# Mutating an antibody Fv against a DUF1330 domain-containing protein

The target is a DUF1330 domain-containing protein from Gammaproteobacteria: MPAFLIVHSKLTDADAFEHYVKAAGPSLERYQGTYLLGGSLSEVLEGSHDKDRTVIFQFPSIEDAKSWYQSEEYRSVKPLREHTGAFDFVLVNSF

The starting Fv, with each chain numbered sequentially, is: VH: QVQLQQPGAELVRPGASVKLSCKASGYTSNFYETNWFKQRPDQGLEWIGRIFSGEDLIHYNQKFKDKAILTVDRSSSTAYMQLSSLTSEDSAVYYCTRINLFSPDDDLLPYWGQGTSVTVSS VL: DVVMTQTPLSLPVSLGDQASISCRSSQTVDPSDLLNYLHWYLQKPGQSPKLLIYKISNRASGVPDRFSGSGSGTDFTLKISRVEAEDLGVYFCSQDYGLTNTFGGGTKLEIK

Predicted complex (target, then binder):
Amino acid sequence: MPAFLIVHSKLTDADAFEHYVKAAGPSLERYQGTYLLGGSLSEVLEGSHDKDRTVIFQFPSIEDAKSWYQSEEYRSVKPLREHTGAFDFVLVNSF
Amino acid sequence: QVQLQQPGAELVRPGASVKLSCKASGYTSNFYETNWFKQRPDQGLEWIGRIFSGEDLIHYNQKFKDKAILTVDRSSSTAYMQLSSLTSEDSAVYYCTRINLFSPDDDLLPYWGQGTSVTVSS
Amino acid sequence: DVVMTQTPLSLPVSLGDQASISCRSSQTVDPSDLLNYLHWYLQKPGQSPKLLIYKISNRASGVPDRFSGSGSGTDFTLKISRVEAEDLGVYFCSQDYGLTNTFGGGTKLEIK
């Protein structure tokens, strides 16, 4: 069952974030993560939401996504994301 | 095997704008980095800027931030660079490169287009 | 801002000679840094640059073993053990450092 990593973000240092993006891409692919879509907030139609960017990645399974997040490959680049903004990493199973 | 297709030549008048394209064919992903370079005759390469397809992130060389605008059309796997207010100093060959960010290749090596020769003449 | 300095600017050779091209960067190439890479390219007339050596010393696919790269810190060298006619053109070093990508001024390898 495919899993989806949904990342909501609000950047405070776009240049530092770009460095992280370039470094992190190979780690996602190693665990069969693929880019699905991305966009910027147009408006909040209902509820509350405090981020203004969303990117979605797909994995073959929730186990693949968890393995990626806990991997040495990702953990070695994760510090590059620190202090670049605020992030919500949300992992969902498909029904 | 990714191939980057650029128009061979563009002849433009001073003061005009031109929009250069860089289309990928072959195996491609929707998460990549495109870089643009300027090369005048018998000179080295100047980096103009970089755009990521998936994050809407753009970084310009300060020299070119008022000259170039980088965009991407993900549906056609095509990157664009618009050059404005052209002068003879803008006559050059312009190259694009592409790095696939979802490659298992930790080396992140670029593919090169063949270049577009832009000639600005009155 | 990274500055790459190549020497010599022009290198006349006879076929079969050994050739050596130097590149100095204002920014240290540290193998432990992420996205801090030194590469070498060959550009033949009318063509785009082609990758020869990546990450200091690795030959790109299809590159003959007469090409080798070495160096550390800020000083790097490309060597061609036996120059052939197909090796003629302009050689560039480059440094991909974080958000920037800088090329040296080039070295023209040409026949005496």
């Amino acid at each position: 069952m495919p899993a989806f990593l949904i990342v909501h973000s609000k950047l405070t240092d776009a240049d530092a974030f770009e460095h992280y993006v370039k470094a992190a891409g190979p780690s996602l692919e190693r665990y069969q993560g693929t880019y699905l879509l991305g966009g910027s907030l147009s408006e909040v139609l209902e509820g509350s939401h405090d981020k203004d960017r969303t990117v979605i990645f797909q994995f073959p399974s929730i186990e693949d996504a968890k393995s990626w997040y806990q991997s040495e490959e990702y953990r070695s680049v994760k510090p590059l994301r620190e202090h670049t903004g605020a992030f919500d990493f949300v992992l969902v199973n498909s029904f | 095997q990714v191939q980057l297709q650029q128009p061979g030549a563009e002849l433009v008048r001073p003061g005009a704008s031109v929009k250069l394209s860089c289309k990928a064919s072959g195996y491609t992903s929707n998460f990549y980095e495109t870089n643009w370079f300027k090369q005048r005759p018998d000179q080295g390469l100047e980096w103009i800027g970089r755009i990521f397809s998936g994050e809407d992130l753009i970084h310009y060389n300060q020299k070119f931030k008022d000259k170039a605008i980088l965009t991407v059309d993900r549906s056609s796997s095509t990157a664009y660079m618009q050059l404005s207010s052209l002068t003879s100093e803008d006559s050059a060959v312009y190259y694009c490169t592409r790095i696939n960010l979802f490659s298992p290749d930790d080396d992140l090596l670029p593919y090169w287009g063949q270049g577009t020769s832009v000639t600005v003449s009155s | 801002d990274v500055v790459m300095t190549q020497t010599p600017l022009s290198l006349p050779v006879s076929l079969g000679d050994q050739a050596s091209i130097s590149c100095r960067s204002s920014q240290t190439v540290d193998p432990s840094d992420l996205l801090n890479y030194l590469h070498w390219y060959l550009q033949k007339p009318g063509q785009s640059p082609k990758l020869l050596i990546y990450k200091i010393s690795n030959r790109a696919s299809g590159v003959p073993d007469r090409f080798s790269g070495s160096g550390s810190g800020t000083d790097f060298t490309l060597k061609i053990s036996r120059v052939e006619a197909e090796d003629l053109g302009v050689y560039f070093c480059s440094q991909d450092y974080g958000l920037t990508n800088t090329f040296g001024g080039g070295t023209k390898l040409e026949i005496k």

All structures and changes in binding described here are computed predictions, not measurements.

## Heavy Arg50Asn/Leu57Ile

The heavy CDR-H2 pair Arg50Asn/Leu57Ile is predicted to be deleterious. In the starting Fv, heavy Leu57 rests against target Phe17 and Glu18, while heavy Arg50 only grazes Glu18. The mutant cannot be placed reliably on the target, and the effects of the two mutations cannot be separated. The starting Fv remains the parent sequence, on which the next design is built.

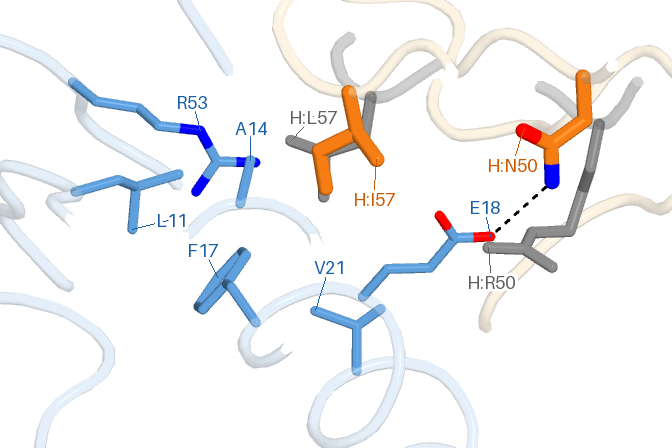
Heavy Arg50Asn/Leu57Ile near target Phe17 and Glu18, with old side chains gray, new ones orange and target residues blue. Only one of the repeated predictions is pictured each time, with dashes for its possible hydrogen bonds; the text counts only contacts that most of the models share.

## Heavy Arg50Tyr

Predicted binding is reduced by heavy Arg50Tyr, which is discarded. No dependable model of this complex emerges. Although the arginine makes little contact with target Glu18, its positive charge may complement that acidic residue in a way tyrosine cannot.

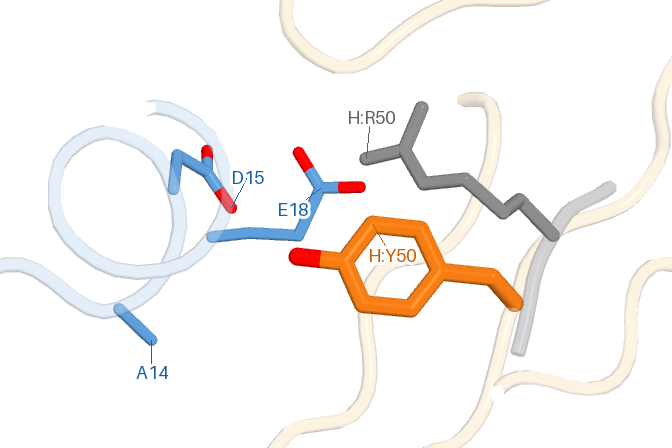
Heavy Arg50Tyr beside target Ala14, Asp15 and Glu18.

## Light Leu99Arg

Light Leu99Arg, in CDR-L3, is predicted to be neutral. Leucine contacts target Asp15 and Glu18, whereas arginine keeps only Asp15 and forms no salt bridge. Heavy Glu55 also loses its backbone hydrogen bond to target Arg53. A positive charge near acidic residues does not guarantee a gain, and leucine stays.

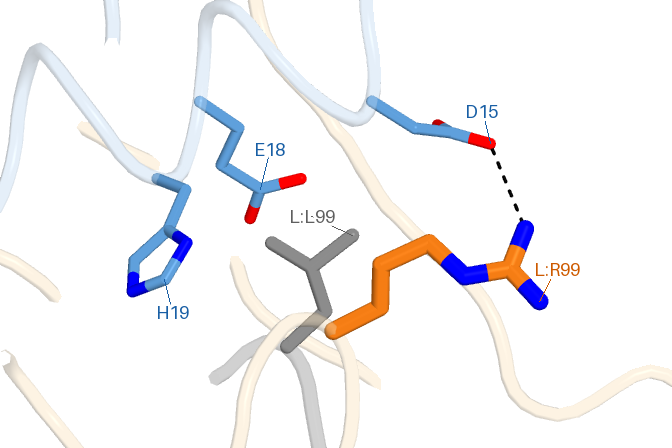
Light Leu99Arg with target Asp15, Glu18 and His19.

## Heavy Pro104His

With heavy Pro104His, in CDR-H3, predicted binding is unchanged. Histidine preserves proline's packing against target Glu29 and adds a hydrogen bond to it, but the salt bridge from light Asp96 to target Lys22 disappears. Gain and loss may cancel, and the parent sequence stands.

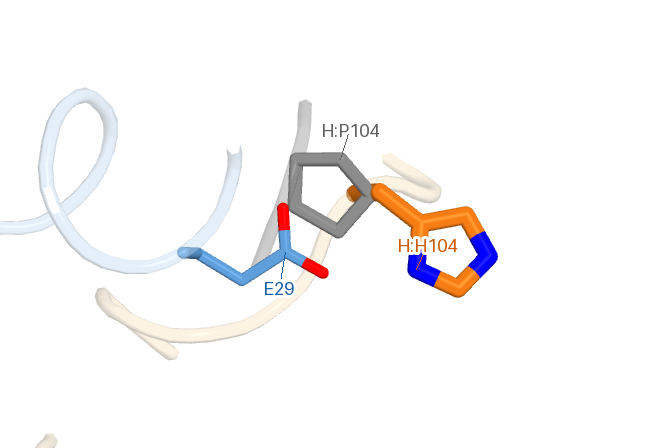
Heavy Pro104His next to target Glu29.

## Heavy Phe31Arg/Leu57Phe

Heavy Phe31Arg/Leu57Phe is computed to be strongly unfavorable and is dropped. Heavy Phe31, in CDR-H1, lies against target Val21 and Tyr35, and heavy Leu57 against Phe17 and Glu18. The mutant has no trustworthy bound structure. A charge may be unwelcome on the first, largely nonpolar patch, or a ring may crowd the second.

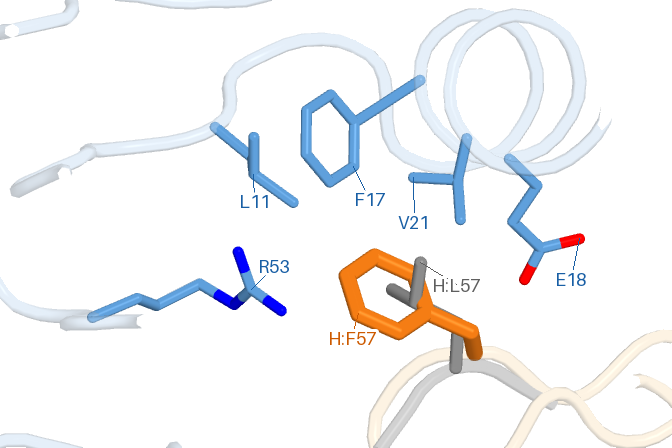
Heavy Leu57Phe laid onto the earlier design's pose, near target Phe17, Glu18 and Val21.

## Heavy Phe31Met

Heavy Phe31Met is predicted to be deleterious. Methionine still meets target Tyr35 but loses Val21, and heavy Glu55 gives up both its Val21 contact and its backbone hydrogen bond to target Arg53. A flexible hydrophobic chain appears to be a poor substitute for a flat ring here, and the mutation is not kept.

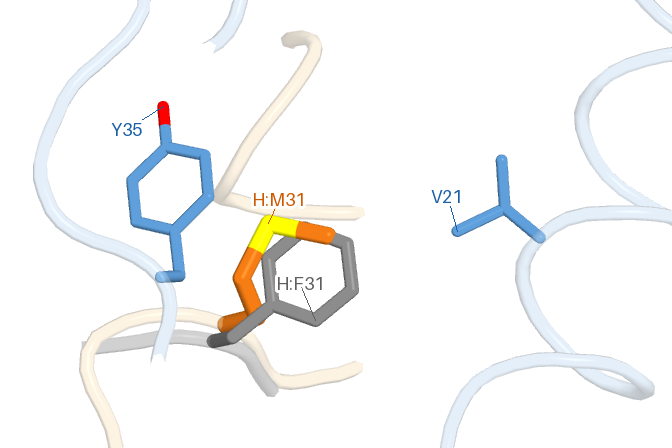
Heavy Phe31Met beside target Val21 and Tyr35.

## Heavy Phe31Tyr

Heavy Phe31Tyr is predicted to be beneficial. Tyrosine retains the contacts with target Val21 and Tyr35 and also reaches target Phe57. Unlike methionine it preserves the ring, and its hydroxyl lengthens the side chain, which probably lets it cover more of this aromatic patch. This design becomes the parent sequence.

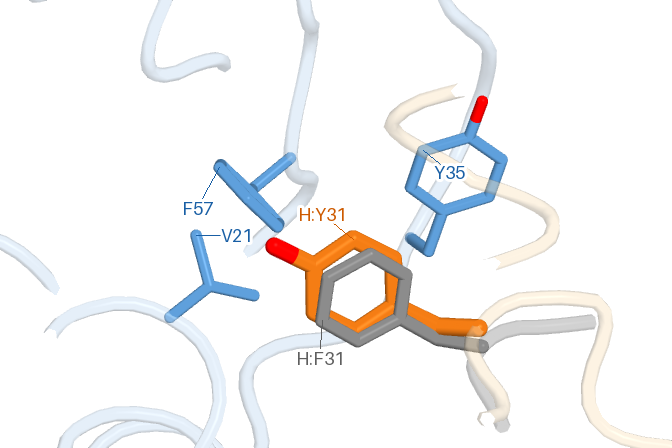
Heavy Phe31Tyr with target Val21, Tyr35 and Phe57.

## Heavy Phe102Thr

Predicted binding is unchanged by heavy Phe102Thr in CDR-H3. Phenylalanine spreads across target Leu28, Glu29, Gly33, Thr34, Tyr35 and Phe57, while the small threonine meets only Gly25. The contacts do not explain why losing so much packing costs so little. The mutation is not adopted.

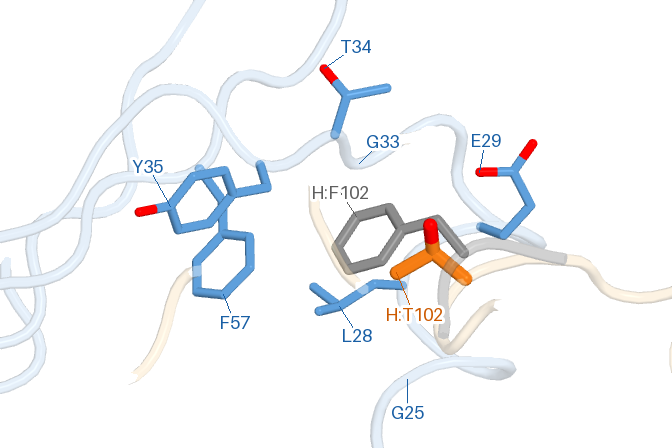
Heavy Phe102Thr among target Gly25, Leu28, Tyr35 and Phe57.

## Light Leu99Phe

Light Leu99Phe is computed to be neutral. The ring keeps target Asp15 and exchanges Glu18 for His19. Heavy His59 moves its hydrogen bond from target Asp15 to Glu18 and presses against both, while light Leu35 loses target Lys22. The contacts seem merely redistributed, and the parent sequence is retained.

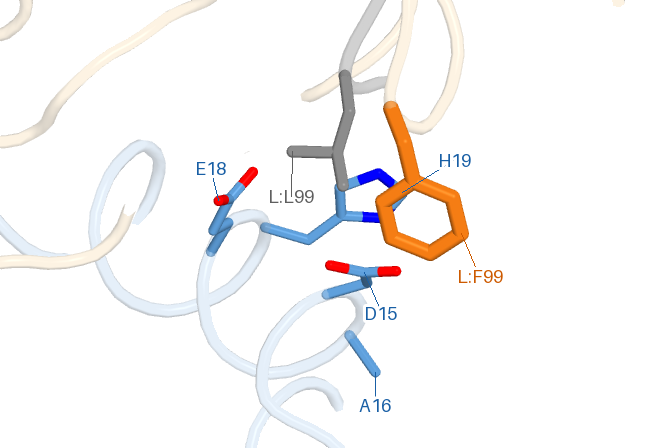
Light Leu99Phe near target Asp15, Glu18 and His19.

## Heavy Phe102Met/light Gly98Asn

The combination heavy Phe102Met/light Gly98Asn is computed to be favorable. Methionine holds on to target Leu28, Thr34 and Phe57 and gains Gly25, while giving up Glu29, Gly33 and Tyr35. Light Asn98, in CDR-L3, only brushes target His19, as glycine does.

Elsewhere, heavy His59 shifts its hydrogen bond from target Asp15 to Glu18 and packs there. Heavy Tyr31 loses target Val21, and heavy Asp106 loses a salt bridge to target Arg30. The flexible methionine may fit this surface well, but neither mutation is tested alone, so neither can take the credit. Both enter the parent sequence.

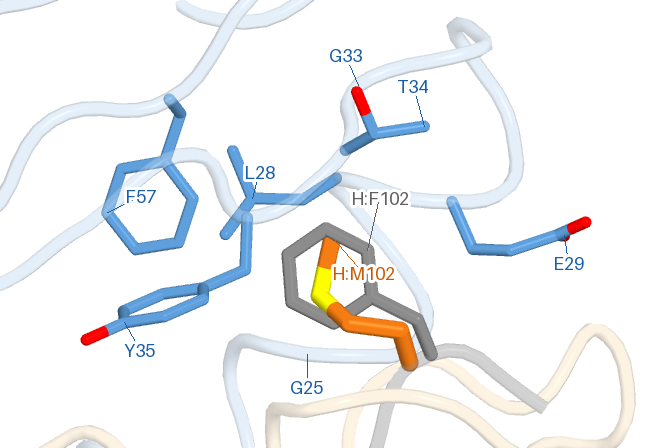
Heavy Phe102Met among target Gly25, Leu28, Thr34 and Phe57.

## Heavy Pro104Asn

Heavy Pro104Asn leaves predicted binding unchanged. Asparagine scarcely reaches target Glu29, against which proline rests, and heavy Met102 loses target Gly25. Together with the histidine result, this suggests that the Glu29 contact contributes little. Proline stays.

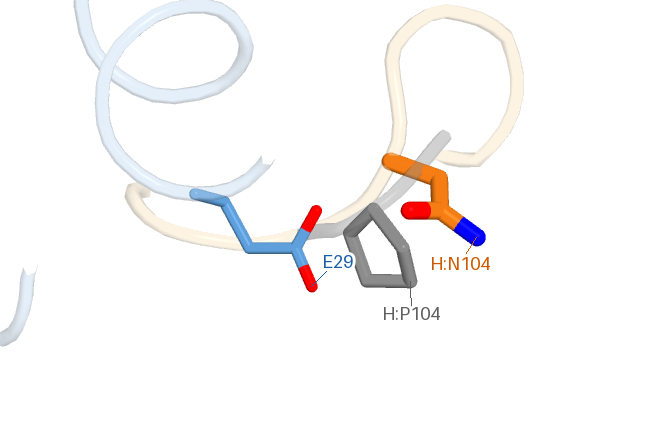
Heavy Pro104Asn next to target Glu29.

## Heavy Leu57Gly

Predicted binding is greatly reduced by heavy Leu57Gly. Removing the side chain abolishes packing against target Phe17 and leaves only a marginal contact with Glu18. The backbone hydrogen bond between heavy Glu55 and target Arg53 is also lost. Leucine, which is retained, probably both buries nonpolar surface and steadies CDR-H2, whereas glycine would loosen the loop.

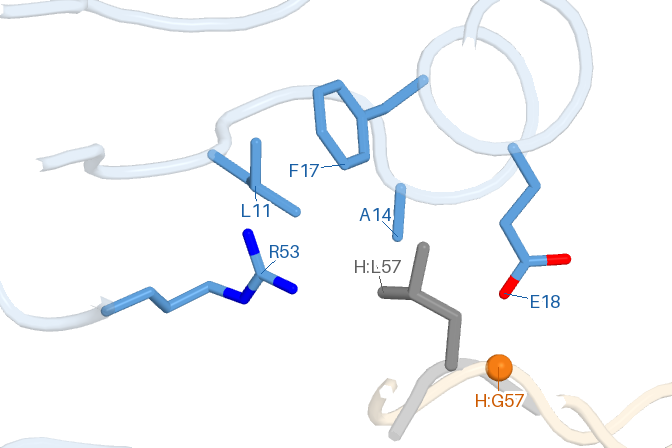
Heavy Leu57Gly with target Phe17, Glu18 and Arg53.

## Heavy Ser103Ala

In CDR-H3, heavy Ser103Ala is predicted to be neutral. Both residues merely skim target Pro26 and Glu29, so the hydroxyl appears dispensable. Heavy Met102 loses target Gly25 and heavy Leu108 loses target Lys22, without evident cost. The parent sequence keeps serine.

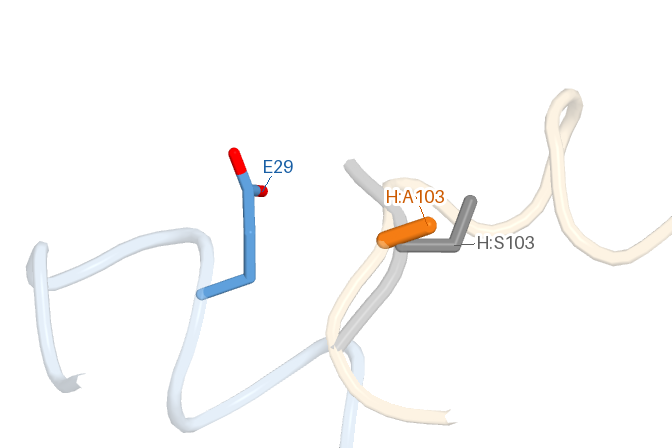
Heavy Ser103Ala near target Glu29.

## Heavy Met102Leu

Heavy Met102Leu is computed to be neutral. Leucine shares methionine's contacts with target Gly25, Leu28 and Thr34 and trades Phe57 for Tyr35, while heavy Leu108 loses target Lys22. This site seems to accept several side-chain shapes, and methionine remains.

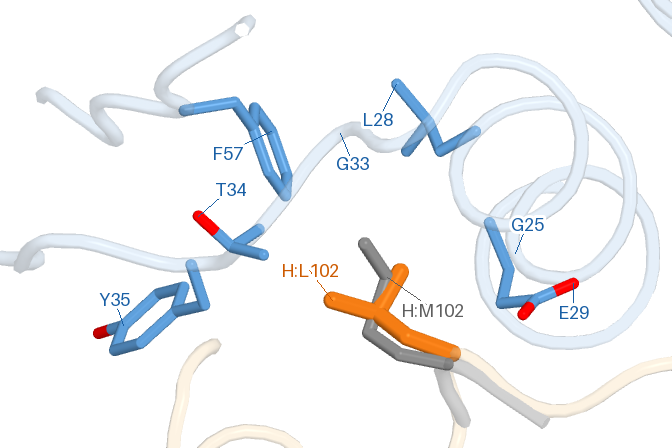
Heavy Met102Leu among target Leu28, Thr34, Tyr35 and Phe57.

## Heavy Glu55Arg

The CDR-H2 charge reversal heavy Glu55Arg is predicted to be strongly deleterious. Glutamate lies against target Val21 and engages Arg53 through a salt bridge and a backbone hydrogen bond. The mutant Fv is modelled in a different orientation, with heavy Arg55 touching target Pro26 and hydrogen bonding to Ser76. Repulsion from target Arg53 plausibly disfavors the original arrangement, and glutamate is kept.

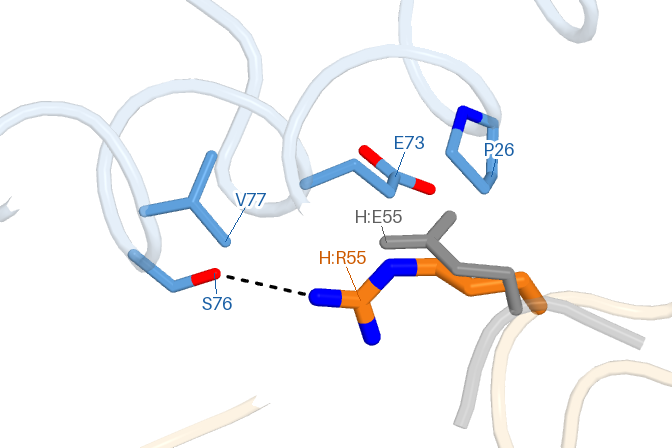
Heavy Glu55Arg near target Pro26 and Ser76, with the old binder laid onto the new pose.

## Heavy Gly54Leu

Heavy Gly54Leu, in CDR-H2, is computed to be unfavorable. Glycine makes a backbone hydrogen bond to target Tyr35. Leucine replaces this with packing against Tyr35 and Val55, and heavy Glu55 loses target Val21. Having no side chain probably lets the loop approach closely enough to form the bond, and glycine stays.

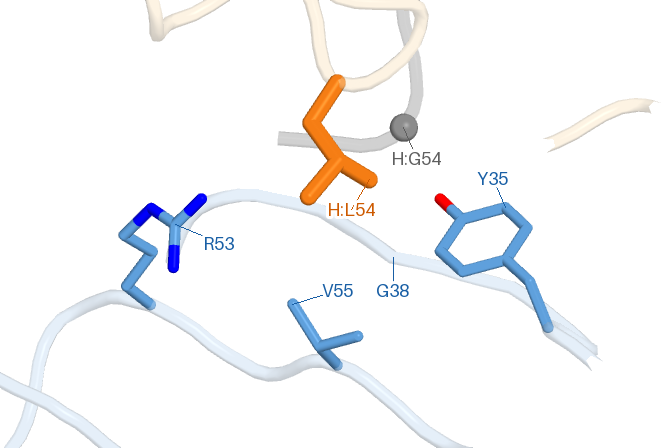
Heavy Gly54Leu beside target Tyr35, Arg53 and Val55.

## Light Leu35Phe

Predicted binding is improved by light Leu35Phe in CDR-L1. Phenylalanine maintains leucine's contacts with target His19 and Lys22 and extends to Leu80. The larger ring likely buries more hydrophobic surface without disturbing its neighbors. The mutation joins the parent sequence.

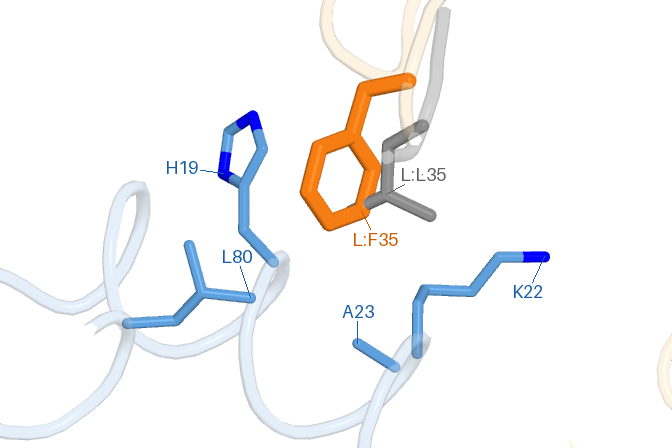
Light Leu35Phe with target His19, Lys22 and Leu80.

## Heavy Arg50Tyr on the current parent sequence

Introduced into this background, heavy Arg50Tyr is predicted to be strongly deleterious. The arginine now forms a salt bridge with target Glu18, which tyrosine hardly contacts. Packing is also lost between heavy Glu33 and target Lys22, and between heavy His59 and target Glu18. The broken salt bridge may explain why the penalty is larger than in the starting Fv. Arginine is retained.

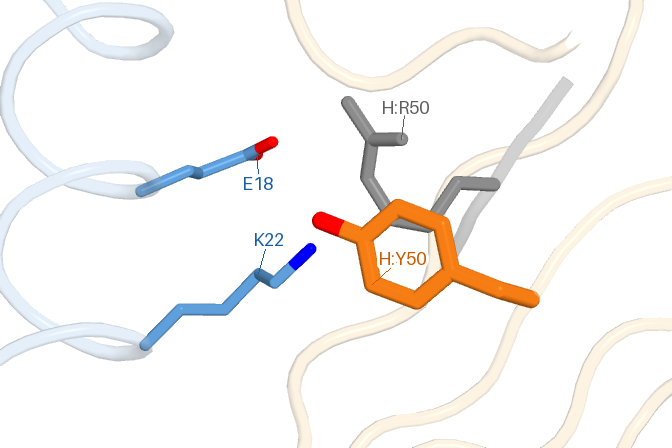
Heavy Arg50Tyr beside target Glu18 and Lys22.

## Heavy Phe31Tyr/Phe102Met with light Leu35Phe/Gly98Asn

The best design carries these four mutations. Its interface is modelled with confidence, and its predicted binding is greatly improved over that of the starting Fv.

Its sequence is: VH: QVQLQQPGAELVRPGASVKLSCKASGYTSNYYETNWFKQRPDQGLEWIGRIFSGEDLIHYNQKFKDKAILTVDRSSSTAYMQLSSLTSEDSAVYYCTRINLMSPDDDLLPYWGQGTSVTVSS VL: DVVMTQTPLSLPVSLGDQASISCRSSQTVDPSDLFNYLHWYLQKPGQSPKLLIYKISNRASGVPDRFSGSGSGTDFTLKISRVEAEDLGVYFCSQDYNLTNTFGGGTKLEIK

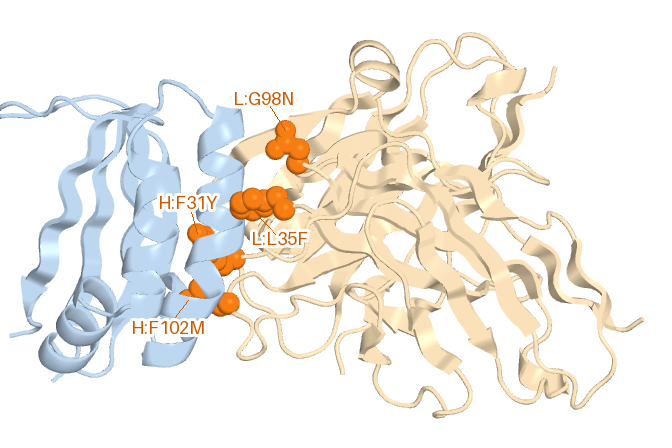
The final complex, with the target pale blue, the binder pale orange and side chains that differ from the start as orange spheres.

## What this target wants from a binder

The predictions favor complementary charges and a closely fitting CDR-H2. Heavy Arg50 pairs with target Glu18, and heavy Glu55 with target Arg53. Heavy Leu57 supplies nonpolar packing against target Phe17, and heavy Gly54 a backbone hydrogen bond to target Tyr35. The salt bridge from heavy Glu33 to target Lys22 and the packing of heavy Phe52 along the same helix also persist, although neither position is tested.

Aromatic side chains with extra reach are favored at two sites: heavy Tyr31 against target Tyr35 and Phe57, and light Phe35 against target His19, Lys22 and Leu80. Heavy Met102 and light Asn98, the latter hydrogen bonded to target His19 in the final model, are supported only as a pair. Heavy positions 102 to 104 and light position 99 tolerate the single mutations tried.

The predictions argue against removing the charge at heavy position 50, reversing it at 55, adding bulk at 54, stripping the side chain from 57 or giving up the ring at 31.